Student: How does a binder grip a sheet whose exposed hydrophobic side chains are mixed with acidic ones, with helices along its edge? That is the problem posed by this site on the ribosomal silencing factor RsfS from Pseudomonadota.

The target sequence is: MATAETLRDLAISVLDEHKALDIKSIDVRKQTDITDYLIIASGTSDRHLRALADAVMACMREEGVKPIGKEGLTVGDWALVDLGDVVVHVMRPEVRDFYQLERLWGELPQLRGQNEGR

The starting minibinder is: SVLGMVKYVRSELRKLFARLAEKYPQFAGEIEKEKEKLEKEFDELEKAAKEHAEDDEVMANVAIGAMLLDAAFVRIKAEIRELAEEEASGGGHH

The two are predicted to dock like this:
């Protein structure tokens, strides 16, 4: 049985292997009961975002973890993969810049491709 | 802006709920009830974004909240799909 932290670390590893940019993990357990960790990453094109989401889905199935699903909000701009205890969002860098998300993430613990958030 | 992000996600989810109801008209009532729950959550996020615009910690939590409401939709969609598959298999009825 994979723990939420194991699932988080596996998702980060897959994203890194597939050249995702600016991977950040946020512990949301004190904020919600929906999930334990939120992972945010960027891709360089709509094709890359889809490839990242698909890679996360495929990796989880290979590990015996059934993803709940995935969804795209706008073609090529933003996608998410719901793994239950972990939710992965992939978006274009300009989406992160437009909504000023990088500034806000500086107020939260940062986790960049590792198993420890801070 | 974070308020802009919330409004964007909200608008996209409305479109996704409409498509879900079109695909599964037999569950339209349940889909509408779930949509209404998320709409109330979006109301709270927009209120927080307006009332606390200068508080970066609140605004970060609002952005996180909007992203979590995306996940809530994915779960609703997965639940509806599973119910539809159970009907197609003839396993359960209800």
């Amino acid at each position: 049985m994979a723990t939420a932290e194991t699932l988080r670390d596996l998702a980060i590893s897959v994203l890194d292997e597939h050249k995702a940019l600016d991977i950040k993990s946020i512990d949301v357990r004190k904020q919600t009961d929906i999930t334990d960790y939120l992972i945010i990453a960027s891709g360089t094109s709509d094709r890359h975002l889809r490839a990242l989401a698909d890679a996360v889905m495929a990796c989880m199935r290979e590990e015996g973890v059934k993803p709940i699903g995935k969804e795209g909000l706008t073609v090529g701009d933003w996608a998410l993969v719901d793994l239950g205890d972990v939710v992965v969002h992939v978006m274009r860098p300009e989406v992160r810049d437009f909504y000023q998300l990088e500034r806000l993430w500086g107020e939260l613990p940062q986790l960049r491709g590792q198993n420890e958030g801070r | 802006s974070v308020l802009g992000m919330v409004k964007y996600v909200r608008s996209e989810l409305r479109k996704l709920f409409a498509r879900l109801a079109e695909k599964y008209p037999q569950f339209a009532g349940e889909i509408e009830k779930e949509k209404e729950k998320l709409e109330k959550e979006f109301d709270e996020l927009e209120k927080a974004a307006k009332e606390h615009a200068e508080d970066d910690e609140v605004m970060a939590n609002v952005a996180i909240g909007a992203m979590l409401l995306d996940a809530a939709f994915v779960r609703i969609k997965a639940e509806i799909r599973e119910l539809a598959e159970e009907e197609a298999s003839g396993g359960g009825h209800h």

Tutor: It has to cover nonpolar surface without burying charges that lack partners. The structures here are computed, and every verdict on binding is a prediction from a modeled interface, not a measurement. Each mutant is built on the working design, the best so far, and compared with it. Edits always refer to binder residues.

Student: Should E30→K + E79→K be avoided?

Tutor: No, it boosts predicted binding and becomes the working design. Neither position, in helices 2 and 3, touches the target steadily before or after, though binder D70 gains a hydrogen bond to target W78. A more positive binder may suit this acidic surface.

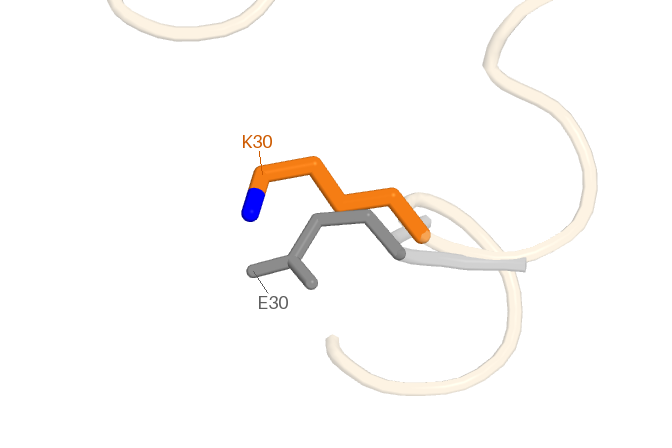
E30→K has no target residue near enough to draw; close-ups show old side chains in gray, new ones in orange and target residues in blue. In every panel, a dashed line is a polar contact in that particular model; only those that persist from model to model count as bonds in the text.

Student: Any binding benefit from I64→V + R75→I?

Tutor: None. It's a large predicted liability. In helix 3, I64 rests against target L38 and W105, while R75 forms a salt bridge with target D82 and hydrogen bonds to the backbone of I34 and G84. Isoleucine cannot supply those polar links, a plausible cause, but the mutant's placement is too uncertain to describe new contacts.

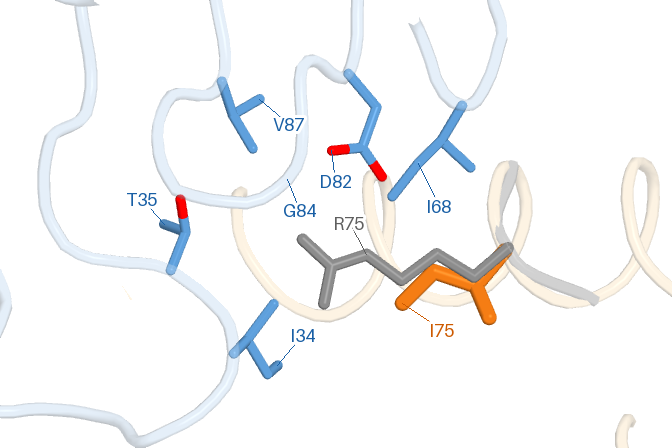
R75→I, laid onto the earlier design's pose, with target I34, I68, D82 and G84.

Student: True or false: E12→L + L68→V makes a weaker binder.

Tutor: True, it is predicted to be weaker. E12 in helix 1 hydrogen-bonds to the side chain and backbone of target T74, whereas leucine only leans on it. Valine at 68 in helix 3 keeps target T32 and adds I34. The lost hydrogen bonds are a likely cost, though the edits aren't separated.

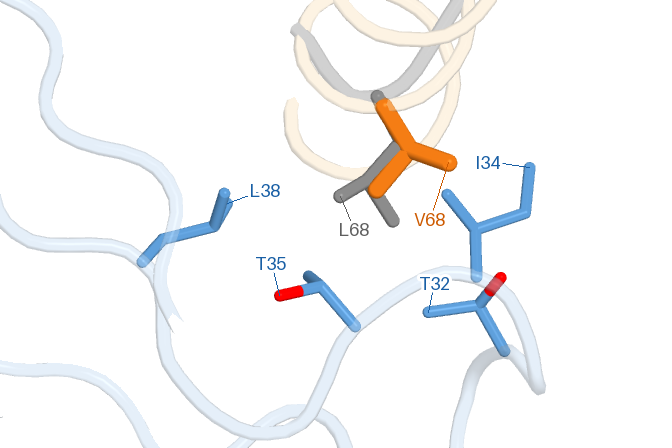
L68→V beside target T32, I34, T35 and L38.

Student: Does E12→N + A71→G leave binding intact?

Tutor: No, it severely impairs modeled binding. The shorter asparagine only grazes target L73 and T74, losing the hydrogen bonds. Glycine gives up A71's contact with target V87 and may also loosen helix 3.

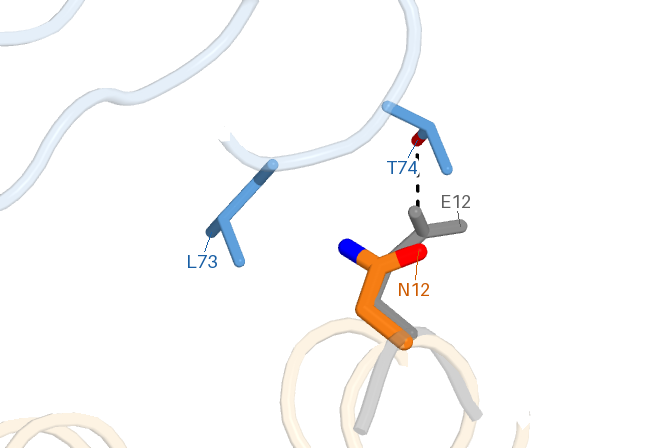
E12→N with target L73 and T74.

Student: Can I order K23→E + M59→Q + D70→W without worrying about losing binding?

Tutor: Yes, binding is expected to improve, and all three edits carry forward. At 70 in helix 3, tryptophan gives up aspartate's hydrogen bonds to target W78 and H89, but keeps packing against L73, L80 and H89 and spreads over G72, W78 and A79. A ring probably suits this largely nonpolar patch better than a charge. Binder Q59 may also help, settling against target L104, which methionine only brushed. Position 23 makes no lasting contact.

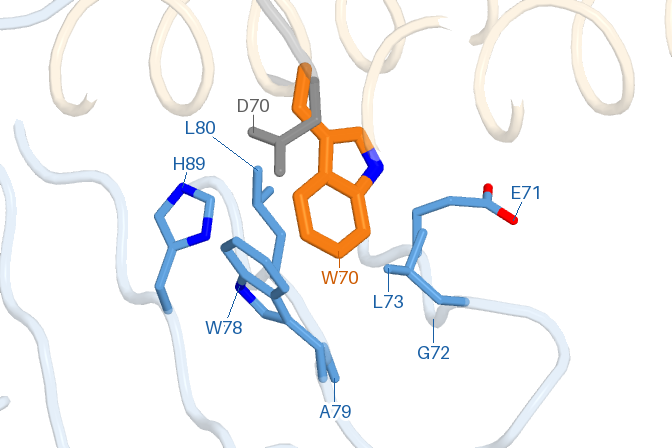
D70→W among target G72, L73, W78, A79, L80 and H89.

Student: Should W70→F + G92→H be avoided?

Tutor: No, predicted binding rises, so this becomes the working design. Phenylalanine retains target L73, W78, L80 and H89, trading G72 and A79 for E71. The smaller ring may fit more comfortably. Loop position 92 stays off the interface, though its contribution can't be excluded.

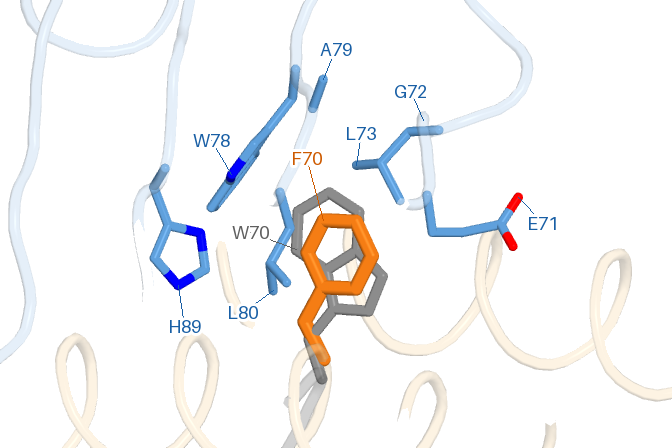
W70→F among target E71, L73, W78, L80 and H89.

Student: Any binding benefit from K7→R + A28→K?

Tutor: No predicted benefit, no harm. These positions in helices 1 and 2 have no consistent target contact with either side chain. The working design stays as it is.

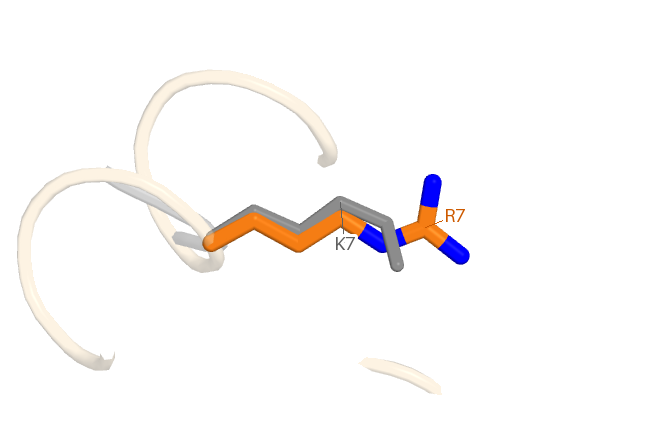
K7→R, with no target residue close enough to show.

Student: True or false: M5→F + L16→Q weakens binding.

Tutor: True, as modeled. Both sit in helix 1. Phenylalanine meets the same target residues as methionine: W78, Y99 and L101. Glutamine exchanges L16's packing against target E71 for a hydrogen bond to the G72 backbone. That may be a poor trade, or the rigid ring may fit less well.

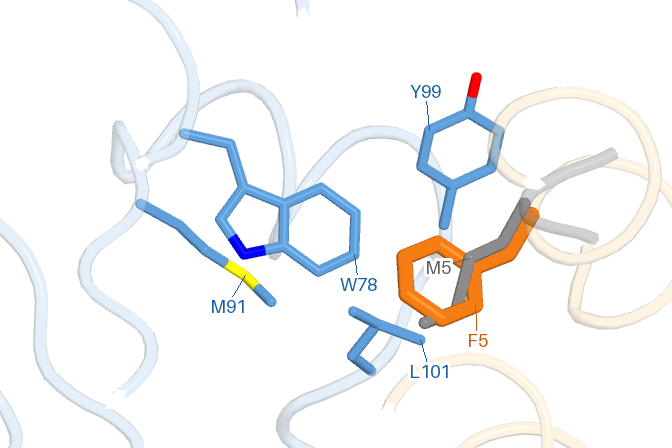
M5→F with target W78, M91, Y99 and L101.

Student: Does A28→K + A71→V + A78→V leave binding intact?

Tutor: No, it impairs predicted binding. In helix 3, V71 keeps target V87 and adds I34 and L80, while V78 makes fuller contact with target I68. Position 28 remains uninvolved, and binder Y8 loses target W78. The added contacts don't explain the decline; perhaps branched valines crowd the interface or suit the helix less than alanines.

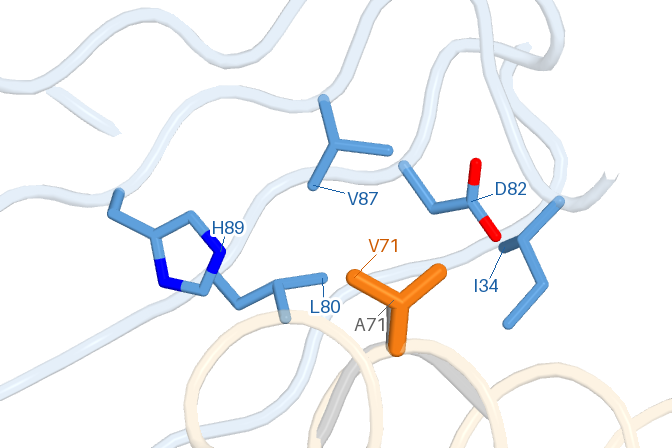
A71→V facing target I34, L80, D82, V87 and H89.

Student: Can I order M5→F + Y8→F + R81→E without risking binding?

Tutor: No, binding is predicted to drop. Without its hydroxyl, residue 8 in helix 1 loses the hydrogen bond to target D77 and its packing with D77 and L73, keeping W78 and Y99. Binder F5 retains methionine's partners, and position 81 has no regular partner either way. The hydroxyl may matter, but it isn't changed alone.

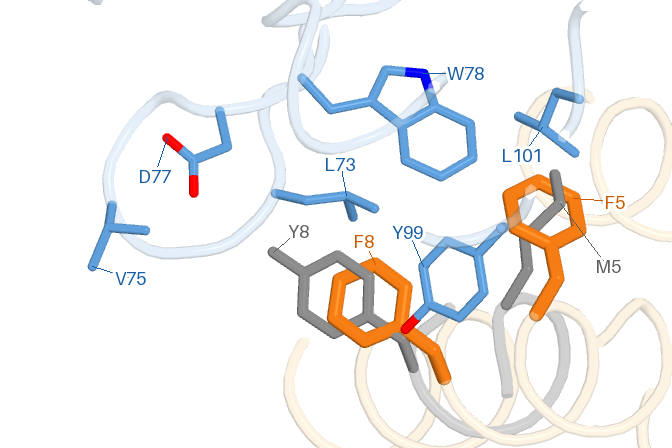
Y8→F + M5→F near target L73, D77, W78, Y99 and L101.

Student: Should S1→W + D56→L + F70→G be avoided?

Tutor: Yes, computed binding drops sharply. Glycine removes the ring covering target L73, W78, L80 and H89, and scarcely reaches L80. Leucine at 56 in helix 3 lies against target E107 and forfeits the salt bridge to R103. Binder residue 1 remains marginal. Both the uncovered patch and the broken charge pair probably contribute.

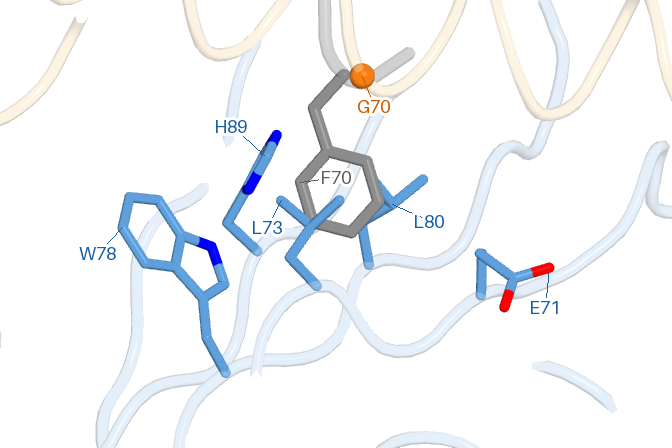
F70→G with target E71, L73, W78, L80 and H89.

Student: Any binding benefit from M5→F + I64→L?

Tutor: None. It's a predicted liability. L64 keeps target L108 and also reaches V28, Q31 and L38, while binder F5 has unchanged neighbors. However, binder F70 loses target H89, so packing gained at the edge might disturb the central fit.

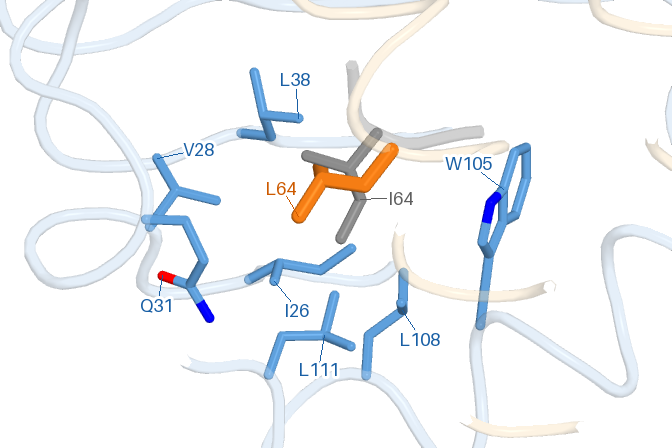
I64→L near target V28, Q31, L38, W105 and L108.

Student: True or false: M67→T + R75→V makes a weaker binder.

Tutor: True, far weaker in the prediction. M67 in helix 3 nestles among target I40, W78, H89, M91 and W105, and its backbone hydrogen-bonds to H89. Threonine keeps only the packing with W78 and H89. Valine at 75 loses the salt bridge to target D82 and the backbone hydrogen bonds. Both replacements appear too short, and valine lacks the polar groups.

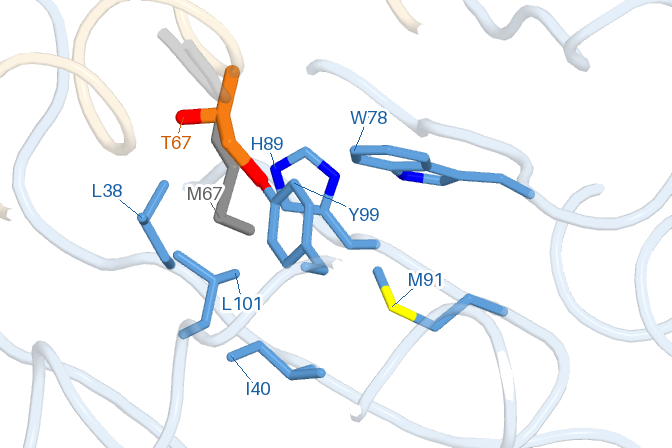
M67→T among target I40, W78, H89 and M91.

Student: Does Y8→V + M67→R + A71→V leave binding intact?

Tutor: No, predicted binding suffers greatly, and the binder shifts on the target. V8 has no lasting contact, R67 loses target M91 and W105, and V71 adds target I34. Binder D56 also loses its salt bridge. Putting a charge in methionine's hydrophobic pocket is probably costly, as is removing tyrosine's ring.

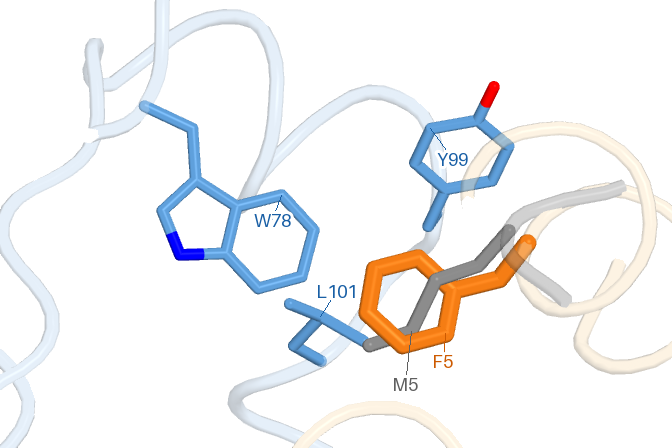
For comparison, M5→F with target W78, Y99 and L101.

Student: Can I order M5→F + D56→P without worrying about losing binding?

Tutor: No, binding is expected to fall. In the order of edits, this mutant comes just before Y8→V + M67→R + A71→V, and both start from the same working design. Proline touches target E107 in place of L104 and cannot form the salt bridge to R103. Binder F5 keeps the usual partners, while F70 loses target H89. Both mutants lose the R103 salt bridge, which plausibly contributes to each decline.

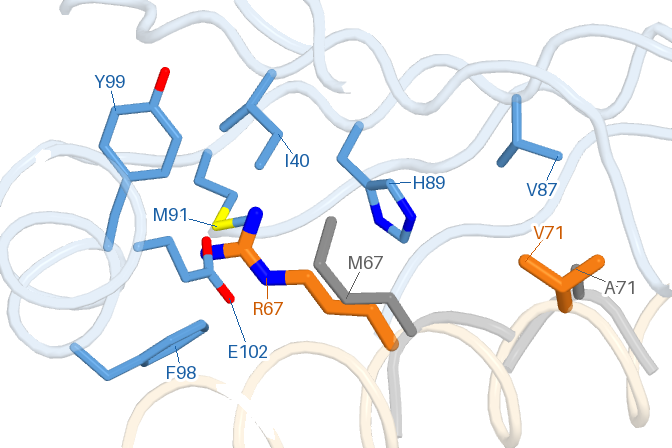
For comparison, M67→R + A71→V with target I40, V87, H89 and M91.

Student: Should M5→Y + Y8→R be avoided?

Tutor: Yes, modeled binding falls steeply. R8 gains a salt bridge to target D77 but abandons L73 and W78, while Y5 keeps methionine's neighbors. Binder E12 loses its bond to the target T74 backbone, and A60 loses target L104 and L108. The new charge pair apparently can't compensate.

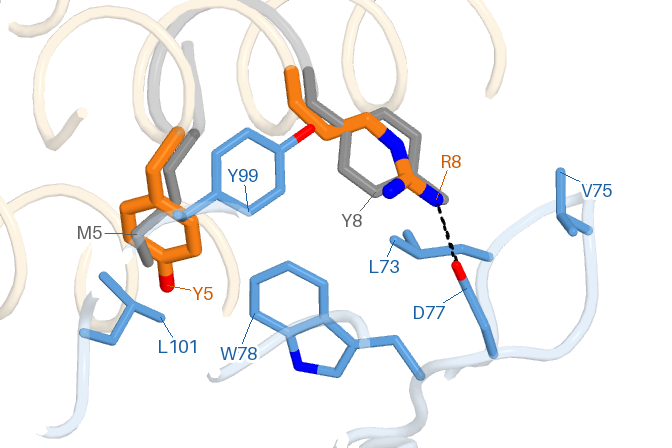
Y8→R + M5→Y near target L73, D77, W78, Y99 and L101.

Student: Any binding benefit from D56→E + A60→L?

Tutor: No benefit or harm is predicted, so the edits aren't kept. Glutamate preserves the salt bridge to target R103 but leaves L104. Leucine at 60 in helix 3 adds target W105 to L104 and L108. This edge seems to tolerate larger side chains when the charge pair survives.

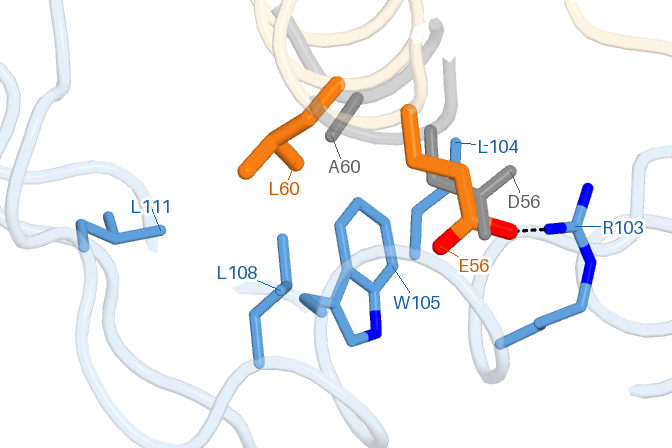
A60→L + D56→E beside target R103, L104, W105 and L108.

Student: True or false: S1→Y + L68→H weakens binding.

Tutor: True, computed binding weakens. Residue 1 still only skims target F98 and Y99. Histidine at 68 keeps target T32 but swaps L38 for I34, and binder F70 loses target H89. A polar ring may suit this spot less than leucine does.

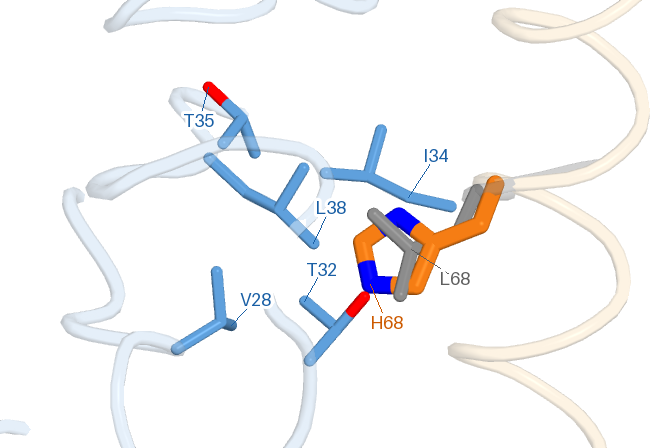
L68→H with target V28, T32, I34, T35 and L38.

Student: Which design is best overall, and what does this target want?

Tutor: The best is the working design established by W70→F + G92→H, predicted to bind far better than the start. Altogether it carries K23→E + E30→K + M59→Q + D70→F + E79→K + G92→H.

Its sequence is: SVLGMVKYVRSELRKLFARLAEEYPQFAGKIEKEKEKLEKEFDELEKAAKEHAEDDEVQANVAIGAMLLFAAFVRIKAKIRELAEEEASGGHHH

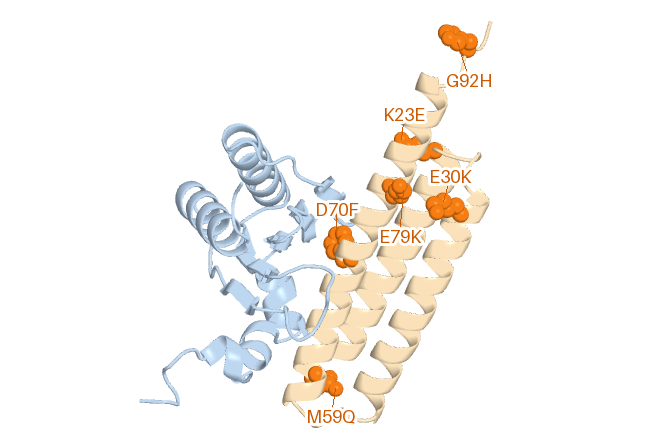
The final complex, with the target in pale blue, the binder in pale orange and side chains that differ from the start as orange spheres.

Tutor: The predictions favor a hydrophobic center on binder helix 3: an aromatic ring at 70, flexible methionine at 67 and small alanine at 71, flanked by I64 and L68. Helix 1 adds M5 and Y8 around target W78 and Y99. At the rim they favor matched polar partners: binder R75 with target D82 and nearby backbone, an acid at 56 with target R103, E12 with target T74, and Y8's hydroxyl with target D77.

They disfavor mutants that put glycine at 70 or 71, valine at 71, a short or charged residue at 67, or an aromatic ring at 5, and those that strip the rim's polar links. Because the edits come in groups, each preference is an inference, but together they suggest that fit and matching chemistry count for more than simply touching more of the target.